A binder to this site on a plasmid stabilization system protein from Alphaproteobacteria faces a problem of mixed chemistry. Leucines and phenylalanines lie among arginines and acidic residues, on strands and the loops beside them, so the binder must cover nonpolar surface without stranding the neighbouring charges away from water. All structures and outcomes here come from computational prediction, and none has been measured in the laboratory.

Target sequence: MSLRFSPAAERDLEAIADYIAQDNPGRALSFIAELRQTAADIEDNPLAWPERSDLLPGLRMRPFGRYLVFYRPDQNGVRIERIFHASRDVGGGNV

Starting nanobody sequence: QVQLVESGGGLVQAGGSLRLSCAASGRTSSVVIMGWFRQAPGKERESVAAIWVDDDEPHYADSVKGRFTISRDNSKNTVYLQMNSLKPEDTAVYYCAAYRASSLASGGSPGYWGQGTQVTVSS

Predicted structure:
């Protein structure tokens, strides 16, 4: 059983932390811990949240506040694919 | 405000290859997923291949793994589908689709779609 983050998901976490830390560094740290705990909760129950195969084959998504946690279950655990803020495309955010 | 134009479809014999192209224009900076779907007559549309725009990790339906390759040319906002070892069951209209981040949430905005390009594989 394993919980893994894709390289893109690790970069997503860093960007989220940097964004929050501009105004509240302590909240940046605590929120990243909450996101990592959400991923651990997904690993405990990987089929609990809806499929999003309409976006990508085999994809699932769990909302967490205003964030969307995309993941794929497999035989031995969960891979976190991406973590996006739901309003990312309105503010000129970049990849 | 994203426009998608597919090209490259046609008639090909079984075992042959085709390369589809999808050029995206308009407000493309917010697009986070691009992919290919197909719909055969009388069947529901199904996802074939898709890619996260900001990385190179492609994803495929089981029915096409090992035969189809999705790729992207970021400088031209273009996504390609290289289809090898084509079979008659690959016959369908192939659609390019693009999704913005706001399309990803439950109940979010719809994705953008091209008009489709016909692929016909004869035996």
């Amino acid at each position: 059983m394993s919980l893994r983050f894709s390289p893109a998901a690790e970069r997503d976490l860093e960007a989220i932390a940097d964004y929050i830390a501009q105004d509240n560094p302590g909240r940046a740290l605590s929120f990243i811990a909450e996101l990592r705990q959400t991923a651990a909760d997904i690993e405990d129950n990987p089929l609990a949240w809806p499929e999003r195969s309409d976006l990508l084959p085999g994809l699932r998504m769990r909302p967490f506040g205003r964030y969307l946690v995309f993941y794929r279950p497999d035989q031995n655990g969960v891979r976190i694919e991406r973590i996006f803020h739901a309003s990312r495309d309105v503010g000129g955010g970049n990849v | 405000q994203v426009q998608l134009v597919e090209s490259g479809g046609g008639l090909v014999q079984a075992g042959g290859s085709l390369r589809l192209s999808c050029a995206a224009s308009g407000r493309t900076s917010s697009v986070v997923i691009m992919g290919w779907f197909r719909q055969a007559p009388g069947k529901e549309r199904e996802s074939v291949a898709a890619i996260w725009v900001d990385d190179d990790e492609p994803h495929y339906a089981d029915s096409v793994k090992g035969r189809f390759t999705i790729s992207r040319d970021n400088s031209k906002n273009t996504v390609y589908l290289q289809m090898n070892s084509l079979k008659p069951e690959d016959t369908a209209v192939y659609y390019c689709a693009a999704y913005r981040a706001s399309s990803l949430a439950s109940g979010g905005s719809p994705g953008y779609w091209g008009q489709g390009t016909q692929v016909t594989v004869s035996s």

Residues are numbered sequentially along each chain, without an antibody numbering scheme. Mutations are always in the binder. Each variant is built on and compared with the baseline, the best design up to that point, and is set aside unless it improves on it.

## Variant 1: W52→F/Y99→P

W52 in CDR2 lies against the target's L56, L59, F70, R82 and F84, while Y99 in CDR3 contacts target L55 and hydrogen-bonds to the backbone of target D54. With W52→F/Y99→P, predicted association is strongly disfavored relative to the starting design. No reliable binding geometry emerges. A smaller ring may cover the nonpolar patch less well, and proline may distort CDR3, but the effects cannot be separated.

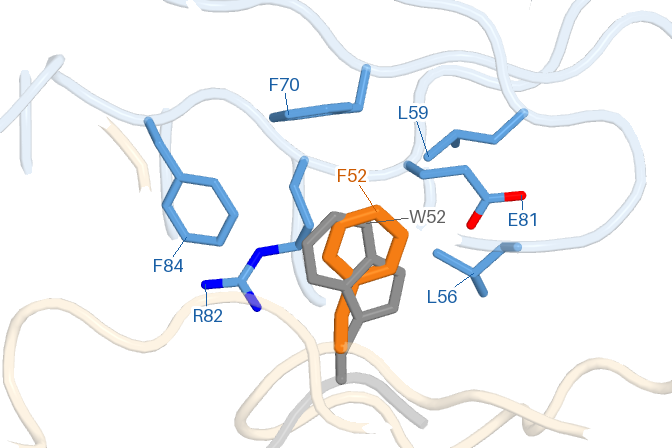
W52→F near target L56, L59, F70, R82 and F84, with the old side chain gray, the new one orange and target residues blue. The close-ups each come from a single predicted structure, whose polar contacts are dashed; the text counts only contacts that most of the models share.

## Variant 2: I33→F/Y99→D

I33 in CDR1 rests on target L56, and Y99 meets target D54 and L55. Modelled in complex with the target, I33→F/Y99→D appears the stronger binder and becomes the baseline.

F33 packs against target L55, which D99 only grazes. Binder S47 gains a hydrogen bond to the L55 backbone, and binder V53 engages target F84 and the backbone of R82. Binder D54 loses its salt bridge to R82, and binder H59 its packing on target R72. An aromatic ring suits the leucine-bearing loop and may improve the seating, although neither mutation is tested alone.

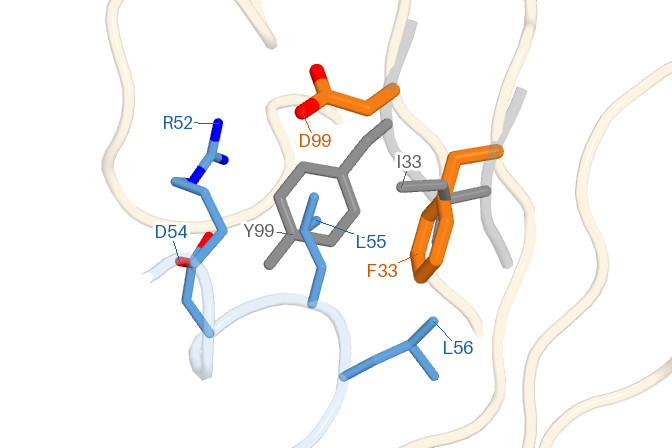
I33→F/Y99→D beside target R52, D54, L55 and L56.

## Variant 3: D55→E/L104→V

D55 in CDR2 touches target A8. L104 in CDR3 contacts the target's L55, F70 and F84, and its backbone hydrogen-bonds to target R52. D55→E/L104→V is a large predicted loss for binding. The complex is too uncertain for contacts to be read, so neither the longer acid nor the shorter, β-branched side chain can be singled out.

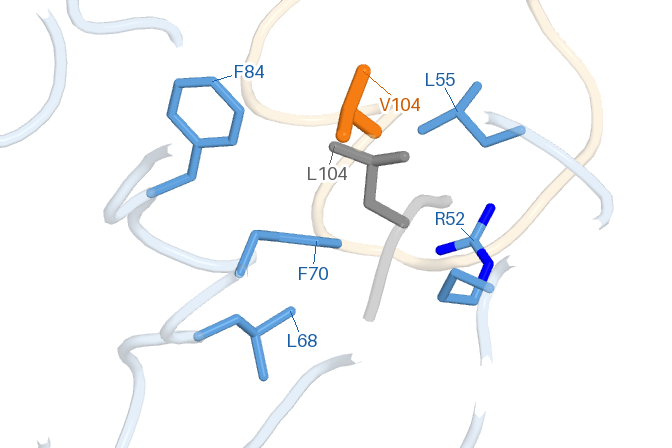
L104→V with target R52, L55, L68, F70 and F84.

## Variant 4: G107→A/P110→F

In CDR3, G107 brushes target R52 and P110 rests on target L55. Computed binding by G107→A/P110→F trails the baseline by a wide margin. A107 packs on R52 and F110 still meets L55, while binder D54 loses its salt bridge to target R88. These modest changes hardly explain so large a drop. Proline restricts the backbone, and its removal may disturb the shape of CDR3.

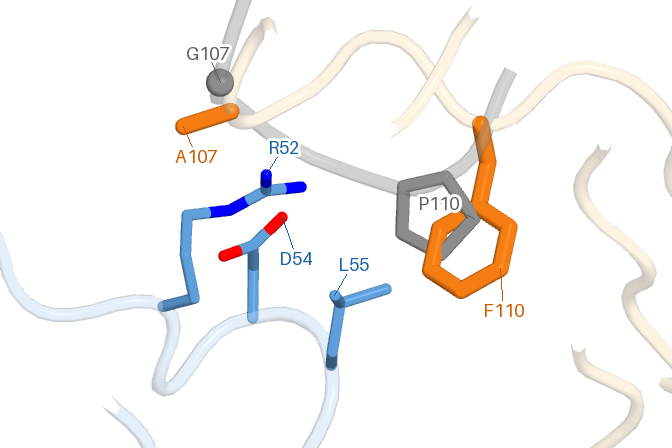
G107→A/P110→F near target R52, D54 and L55.

## Variant 5: R100→G/L104→T

R100 in CDR3 forms a salt bridge with target D89, and L104 covers target L55, F70 and F84. In the predicted complex, R100→G/L104→T binds about as favorably as the baseline, which is retained.

The binder shifts position. T104 makes no lasting contact, and the G100 backbone hydrogen-bonds to target S87. Binder D99 now pairs with target R52 and packs on L55, and binder A101 reaches target F70. These gains may offset the losses, which include the hold of binder S47 and A50 on target L55 and L56.

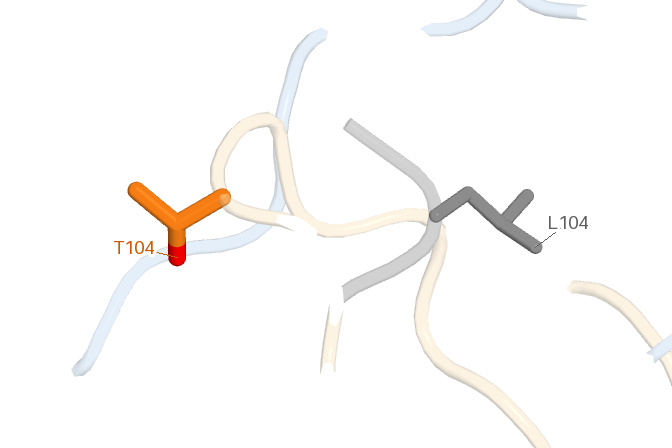
L104→T, with the old binder laid onto the new pose and no target residue near enough to draw.

## Variant 6: R100→E/L104→G

Here the arginine paired with target D89 reverses its charge, and the leucine on target L55, F70 and F84 loses its side chain. For R100→E/L104→G, predicted association is on par with the baseline. Neither new residue holds a steady contact. Binder D99 again finds target R52 and L55, and binder A101 moves onto target F84. Neighbouring residues apparently can compensate when R100 and L104 are replaced together.

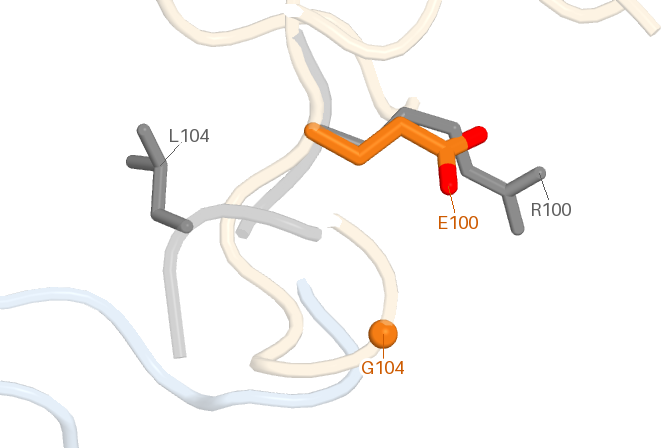
R100→E/L104→G, with the old binder laid onto the new pose and no target residue within drawing range.

## Variant 7: G107→V/P110→Y

G107 lies at the edge of target R52, and P110 against target L55. The modelled G107→V/P110→Y variant appears a much weaker binder. It adopts no dependable pose. Both mutations add bulk and change backbone preferences, which this stretch of CDR3 may accommodate poorly.

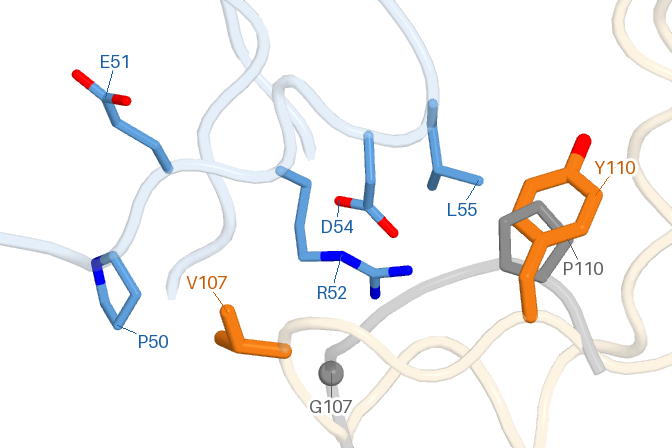
G107→V/P110→Y near target E51, R52, D54 and L55.

## Variant 8: S30→P/A101→I

S30 in CDR1 touches target D89, and A101 in CDR3 touches target A86. S30→P/A101→I is a predicted loss for binding. P30 keeps its contact, and I101 spreads over target F84, H85 and A86. However, binder S102 loses its backbone hydrogen bond with A86, and binder D54 its bridge to target R88. The larger side chain may prop the loops apart, though the proline could also contribute.

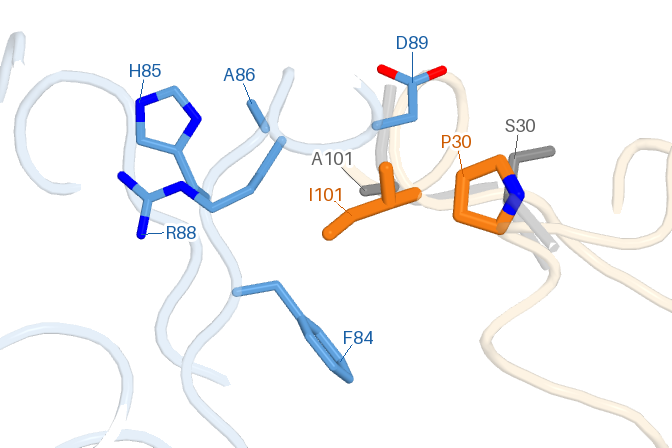
S30→P/A101→I with target F84, H85, A86, R88 and D89.

## Variant 9: L104→P/P110→E

L104 and P110 both contact target L55, with L104 also reaching target F70, F84 and R52. Predicted binding by L104→P/P110→E falls short of the baseline. The binder repositions, placing P104 against target P63 and L68 and leaving E110 without a stable partner. Binder D99 pairs with target R52, as in variants 5 and 6, but evidently this is not enough. Removing one proline and introducing another plausibly reshapes CDR3.

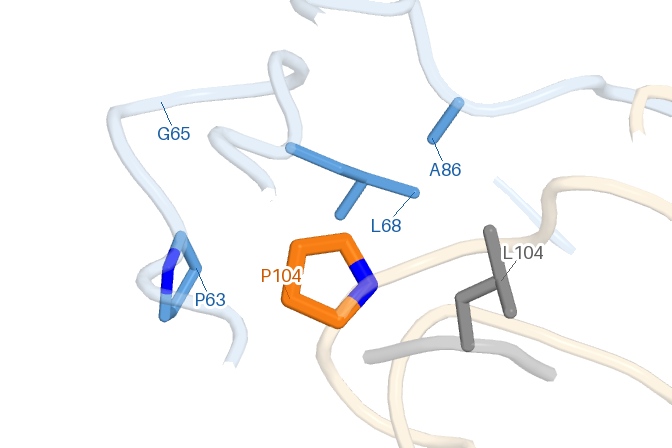
L104→P near target P63, G65, L68 and A86, with the old binder laid onto the new pose.

## Variant 10: S30→D/W52→Y

S30 sits against target D89, and W52 spans the patch around target L56, F70 and F84. In the computed complex, S30→D/W52→Y binds far less favorably than the baseline. No trustworthy arrangement is found. An aspartate could repel D89, and tyrosine offers a smaller ring with a polar hydroxyl. Together with variant 1, this suggests a preference for tryptophan, although both tests include a second mutation.

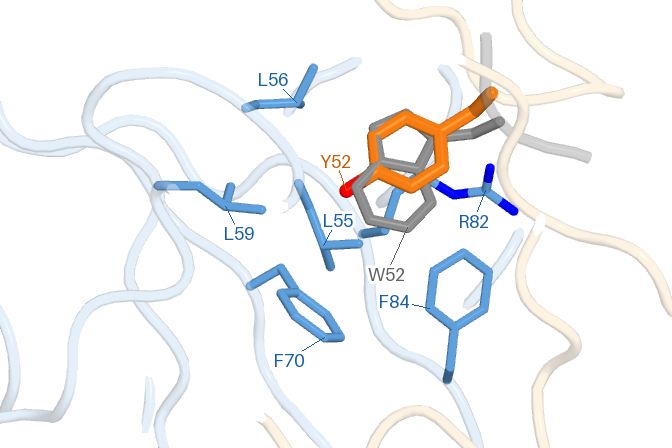
W52→Y among target L55, L56, L59, F70, R82 and F84.

## Variant 11: V32→D/A105→W

V32 in CDR1 contacts target F84 and R88, and A105 in CDR3 contacts target L68. With V32→D/A105→W, predicted association is heavily disfavored. The model cannot place the binder with confidence. A carboxylate against F84 would be costly to strip of water, and tryptophan may not fit where alanine does. Either could account for the result.

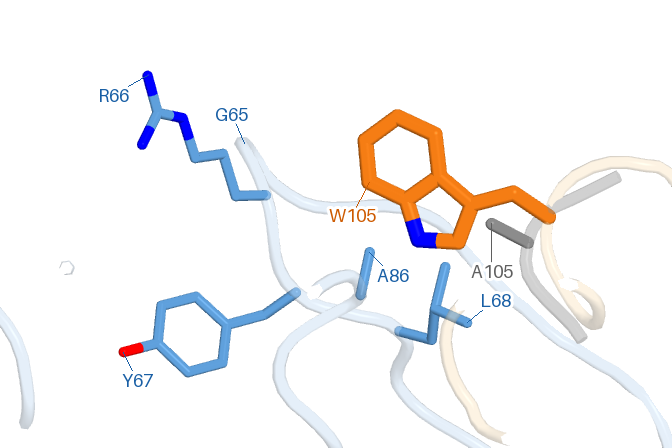
A105→W beside target G65, R66, Y67, L68 and A86.

## Variant 12: S102→K/S109→E

In CDR3, S102 hydrogen-bonds to target D89 and to the backbone of target A86, while S109 skims target D54. As modelled, S102→K/S109→E seems a weaker binder than the baseline. K102 keeps the A86 bond but does not engage D89, despite their opposite charges, and binder L104 slips off target F84. E109 remains at the fringe of target D54, where repulsion between acids may contribute.

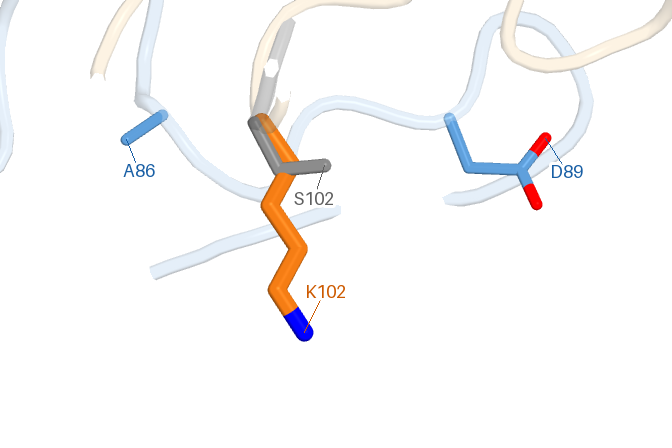
S102→K with target A86 and D89.

## Variant 13: A50→S/L104→Y

A50 in CDR2 packs on target L56, and L104 on target L55, F70 and F84. A50→S/L104→Y is computed to be a loss for binding. S50 only brushes the two leucines, and Y104 makes glancing contact with target R52 and M61. Binder D99 again pairs with R52. Since L104 can be replaced without net cost in variants 5 and 6, the problem may be tyrosine's bulk or serine's polarity beside the leucines.

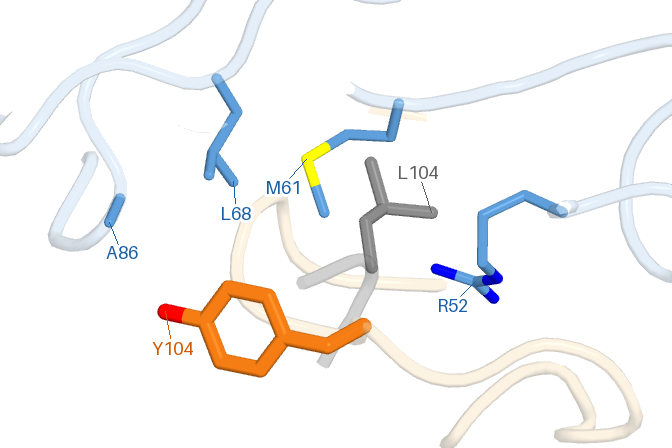
L104→Y near target R52, M61, L68 and A86, with the old binder laid onto the new pose.

## Variant 14: R27→L/F33→Y

In CDR1, R27 lies just within reach of target D89, and F33 packs on target L55. Modelled binding by R27→L/F33→Y trails that of the baseline. Y33 keeps its packing and adds a hydrogen bond to the L55 backbone, but L27 has no steady partner and binder V53 leaves target F84. The new bond may not repay the cost of burying a hydroxyl, or the positive charge near D89 may be missed.

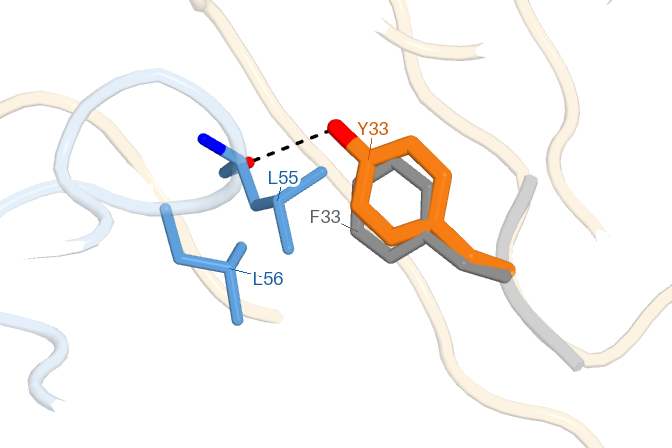
F33→Y against target L55 and L56.

## Variant 15: V53→T/P110→T

V53 in CDR2 packs on target F84 and hydrogen-bonds through its backbone to target R82, while P110 meets target L55. V53→T/P110→T is predicted to bind less favorably than the baseline. Neither threonine keeps a stable contact. Binder W52 also loses target L59 and F70, although binder D54 regains its bridge to R82. Threonine resembles valine in shape, so its polarity may be unwelcome at F84, with the lost proline a second possible cause.

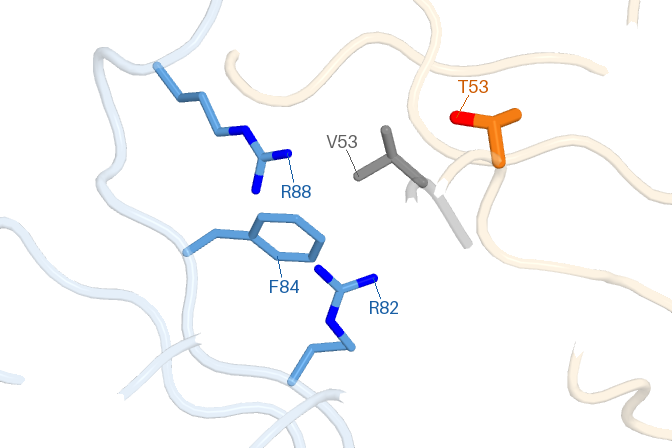
V53→T near target R82, F84 and R88.

## Variant 16: S102→A/G108→L

S102 hydrogen-bonds to target A86 and D89, and the backbone of G108 in CDR3 to target R52. For S102→A/G108→L, computed association matches the baseline. A102 retains only the A86 bond, L108 grazes target R52 and D54, and binder L104 loses target L55. The serine's bonds to D89 seem dispensable, perhaps because water readily replaces them.

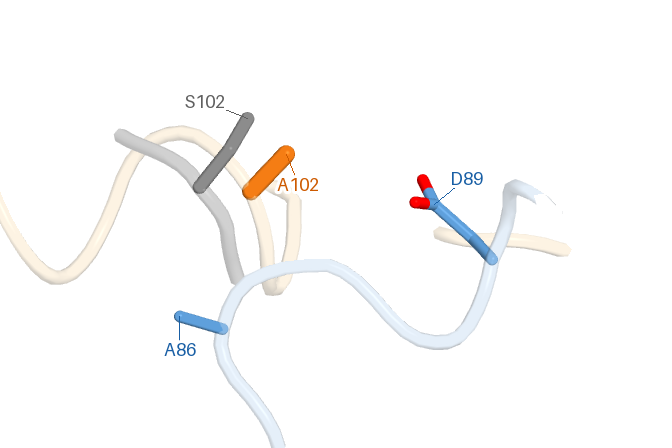
S102→A with target A86 and D89.

## Variant 17: G107→V/P110→N

G107 makes marginal contact with target R52, and P110 packs on target L55. Modelled with the target, G107→V/P110→N appears the weaker binder. V107 packs on R52, N110 finds no lasting partner, and binder D54 loses its bridge to target R88. The drop is smaller than in variant 7, which differs only in having tyrosine at 110, suggesting that a large ring there is especially disruptive.

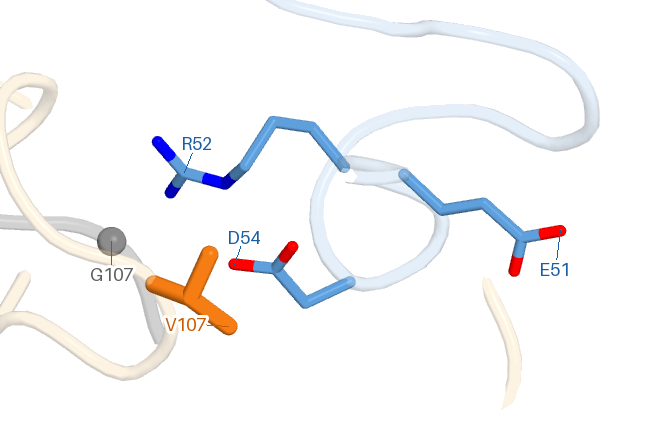
G107→V beside target E51, R52 and D54.

## Variant 18: D99→R/G107→A

In CDR3, D99 only grazes target L55, and G107 only grazes target R52. D99→R/G107→A is a predicted gain for binding and becomes the baseline.

R99 forms a salt bridge with target D54 and packs on L55, despite lying near the like-charged R52, against which A107 now rests. Binder P110 leaves L55, and the links from binder D54 to target R88 and binder S102 to target A86 lapse. Arginine suits this loop because its aliphatic stem can cover leucine while its tip reaches the acid, though the mutations may share the credit. That G107→A is tolerated here points to P110→F as the likelier liability in variant 4.

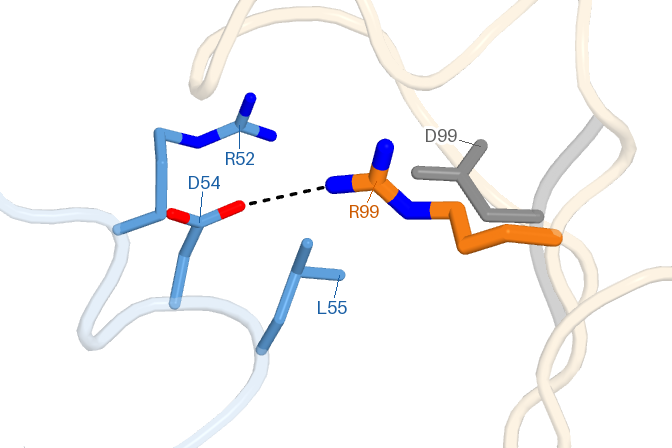
D99→R with target R52, D54 and L55.

## Variant 19: D55→E/A101→L

Binder D55 touches target A8, and A101 lightly contacts target L68 and the stretch from H85 to D89. Expected binding by D55→E/A101→L falls below the new baseline. L101 packs on target F84, H85 and R88, but E55 comes close to the like-charged target E81. Binder E57 loses its salt bridge to target R79, and binder A50 leaves target L56. Acid repulsion may unsettle CDR2, and bulk at 101 may again hinder seating.

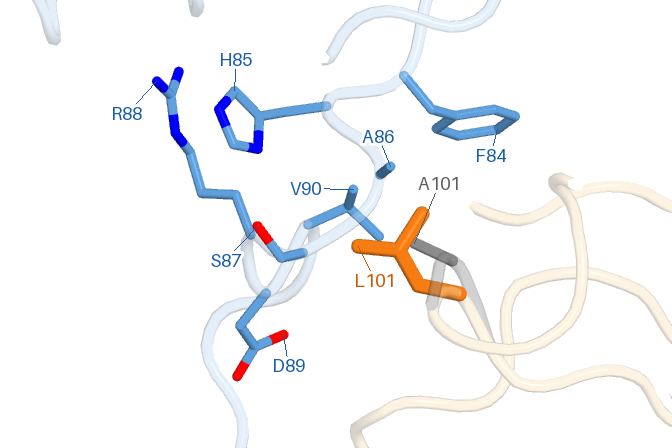
D55→E/A101→L, shown at position 101 with target F84, H85, A86, R88 and D89.

## The resulting design

Variant 18 is the best design overall, carrying I33→F/Y99→R/G107→A relative to the start. Its predicted binding is far better than that of the starting nanobody, with moderate confidence in the modelled interface.

Final sequence: QVQLVESGGGLVQAGGSLRLSCAASGRTSSVVFMGWFRQAPGKERESVAAIWVDDDEPHYADSVKGRFTISRDNSKNTVYLQMNSLKPEDTAVYYCAARRASSLASAGSPGYWGQGTQVTVSS

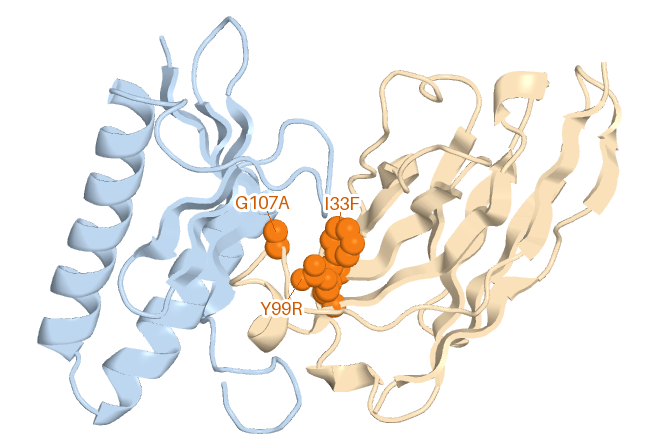
The final complex, with the target pale blue, the binder pale orange and the side chains that differ from the start as orange spheres.

## What the target asks of a binder

Because mutations come in pairs, preferences at single positions remain inferences. The predictions favor nonpolar coverage of the target's L55, L56, F70 and F84. In the binder, this means tryptophan at 52, phenylalanine at 33, and compact nonpolar residues at 32, 50 and 53. L104 also covers this surface, although neighbouring residues can compensate for it.

Around that core, the favored design places a long cationic side chain at binder position 99 to meet target D54 and L55, and an alanine at 107 against target R52. Binder E57 pairs with target R79 and binder R100 with target D89, though the latter pairing appears replaceable. Proline at 110 is worth keeping, possibly for loop shape, since every variant that replaces it is predicted to bind worse.

The predictions disfavor variants with smaller rings at binder position 52, polar groups at 32, 33, 50 or 53, a longer acid at 55, or added bulk at 101 and 105. A new hydrogen bond or broader packing at one residue often comes with losses elsewhere, so each mutation is best judged by how the whole interface responds.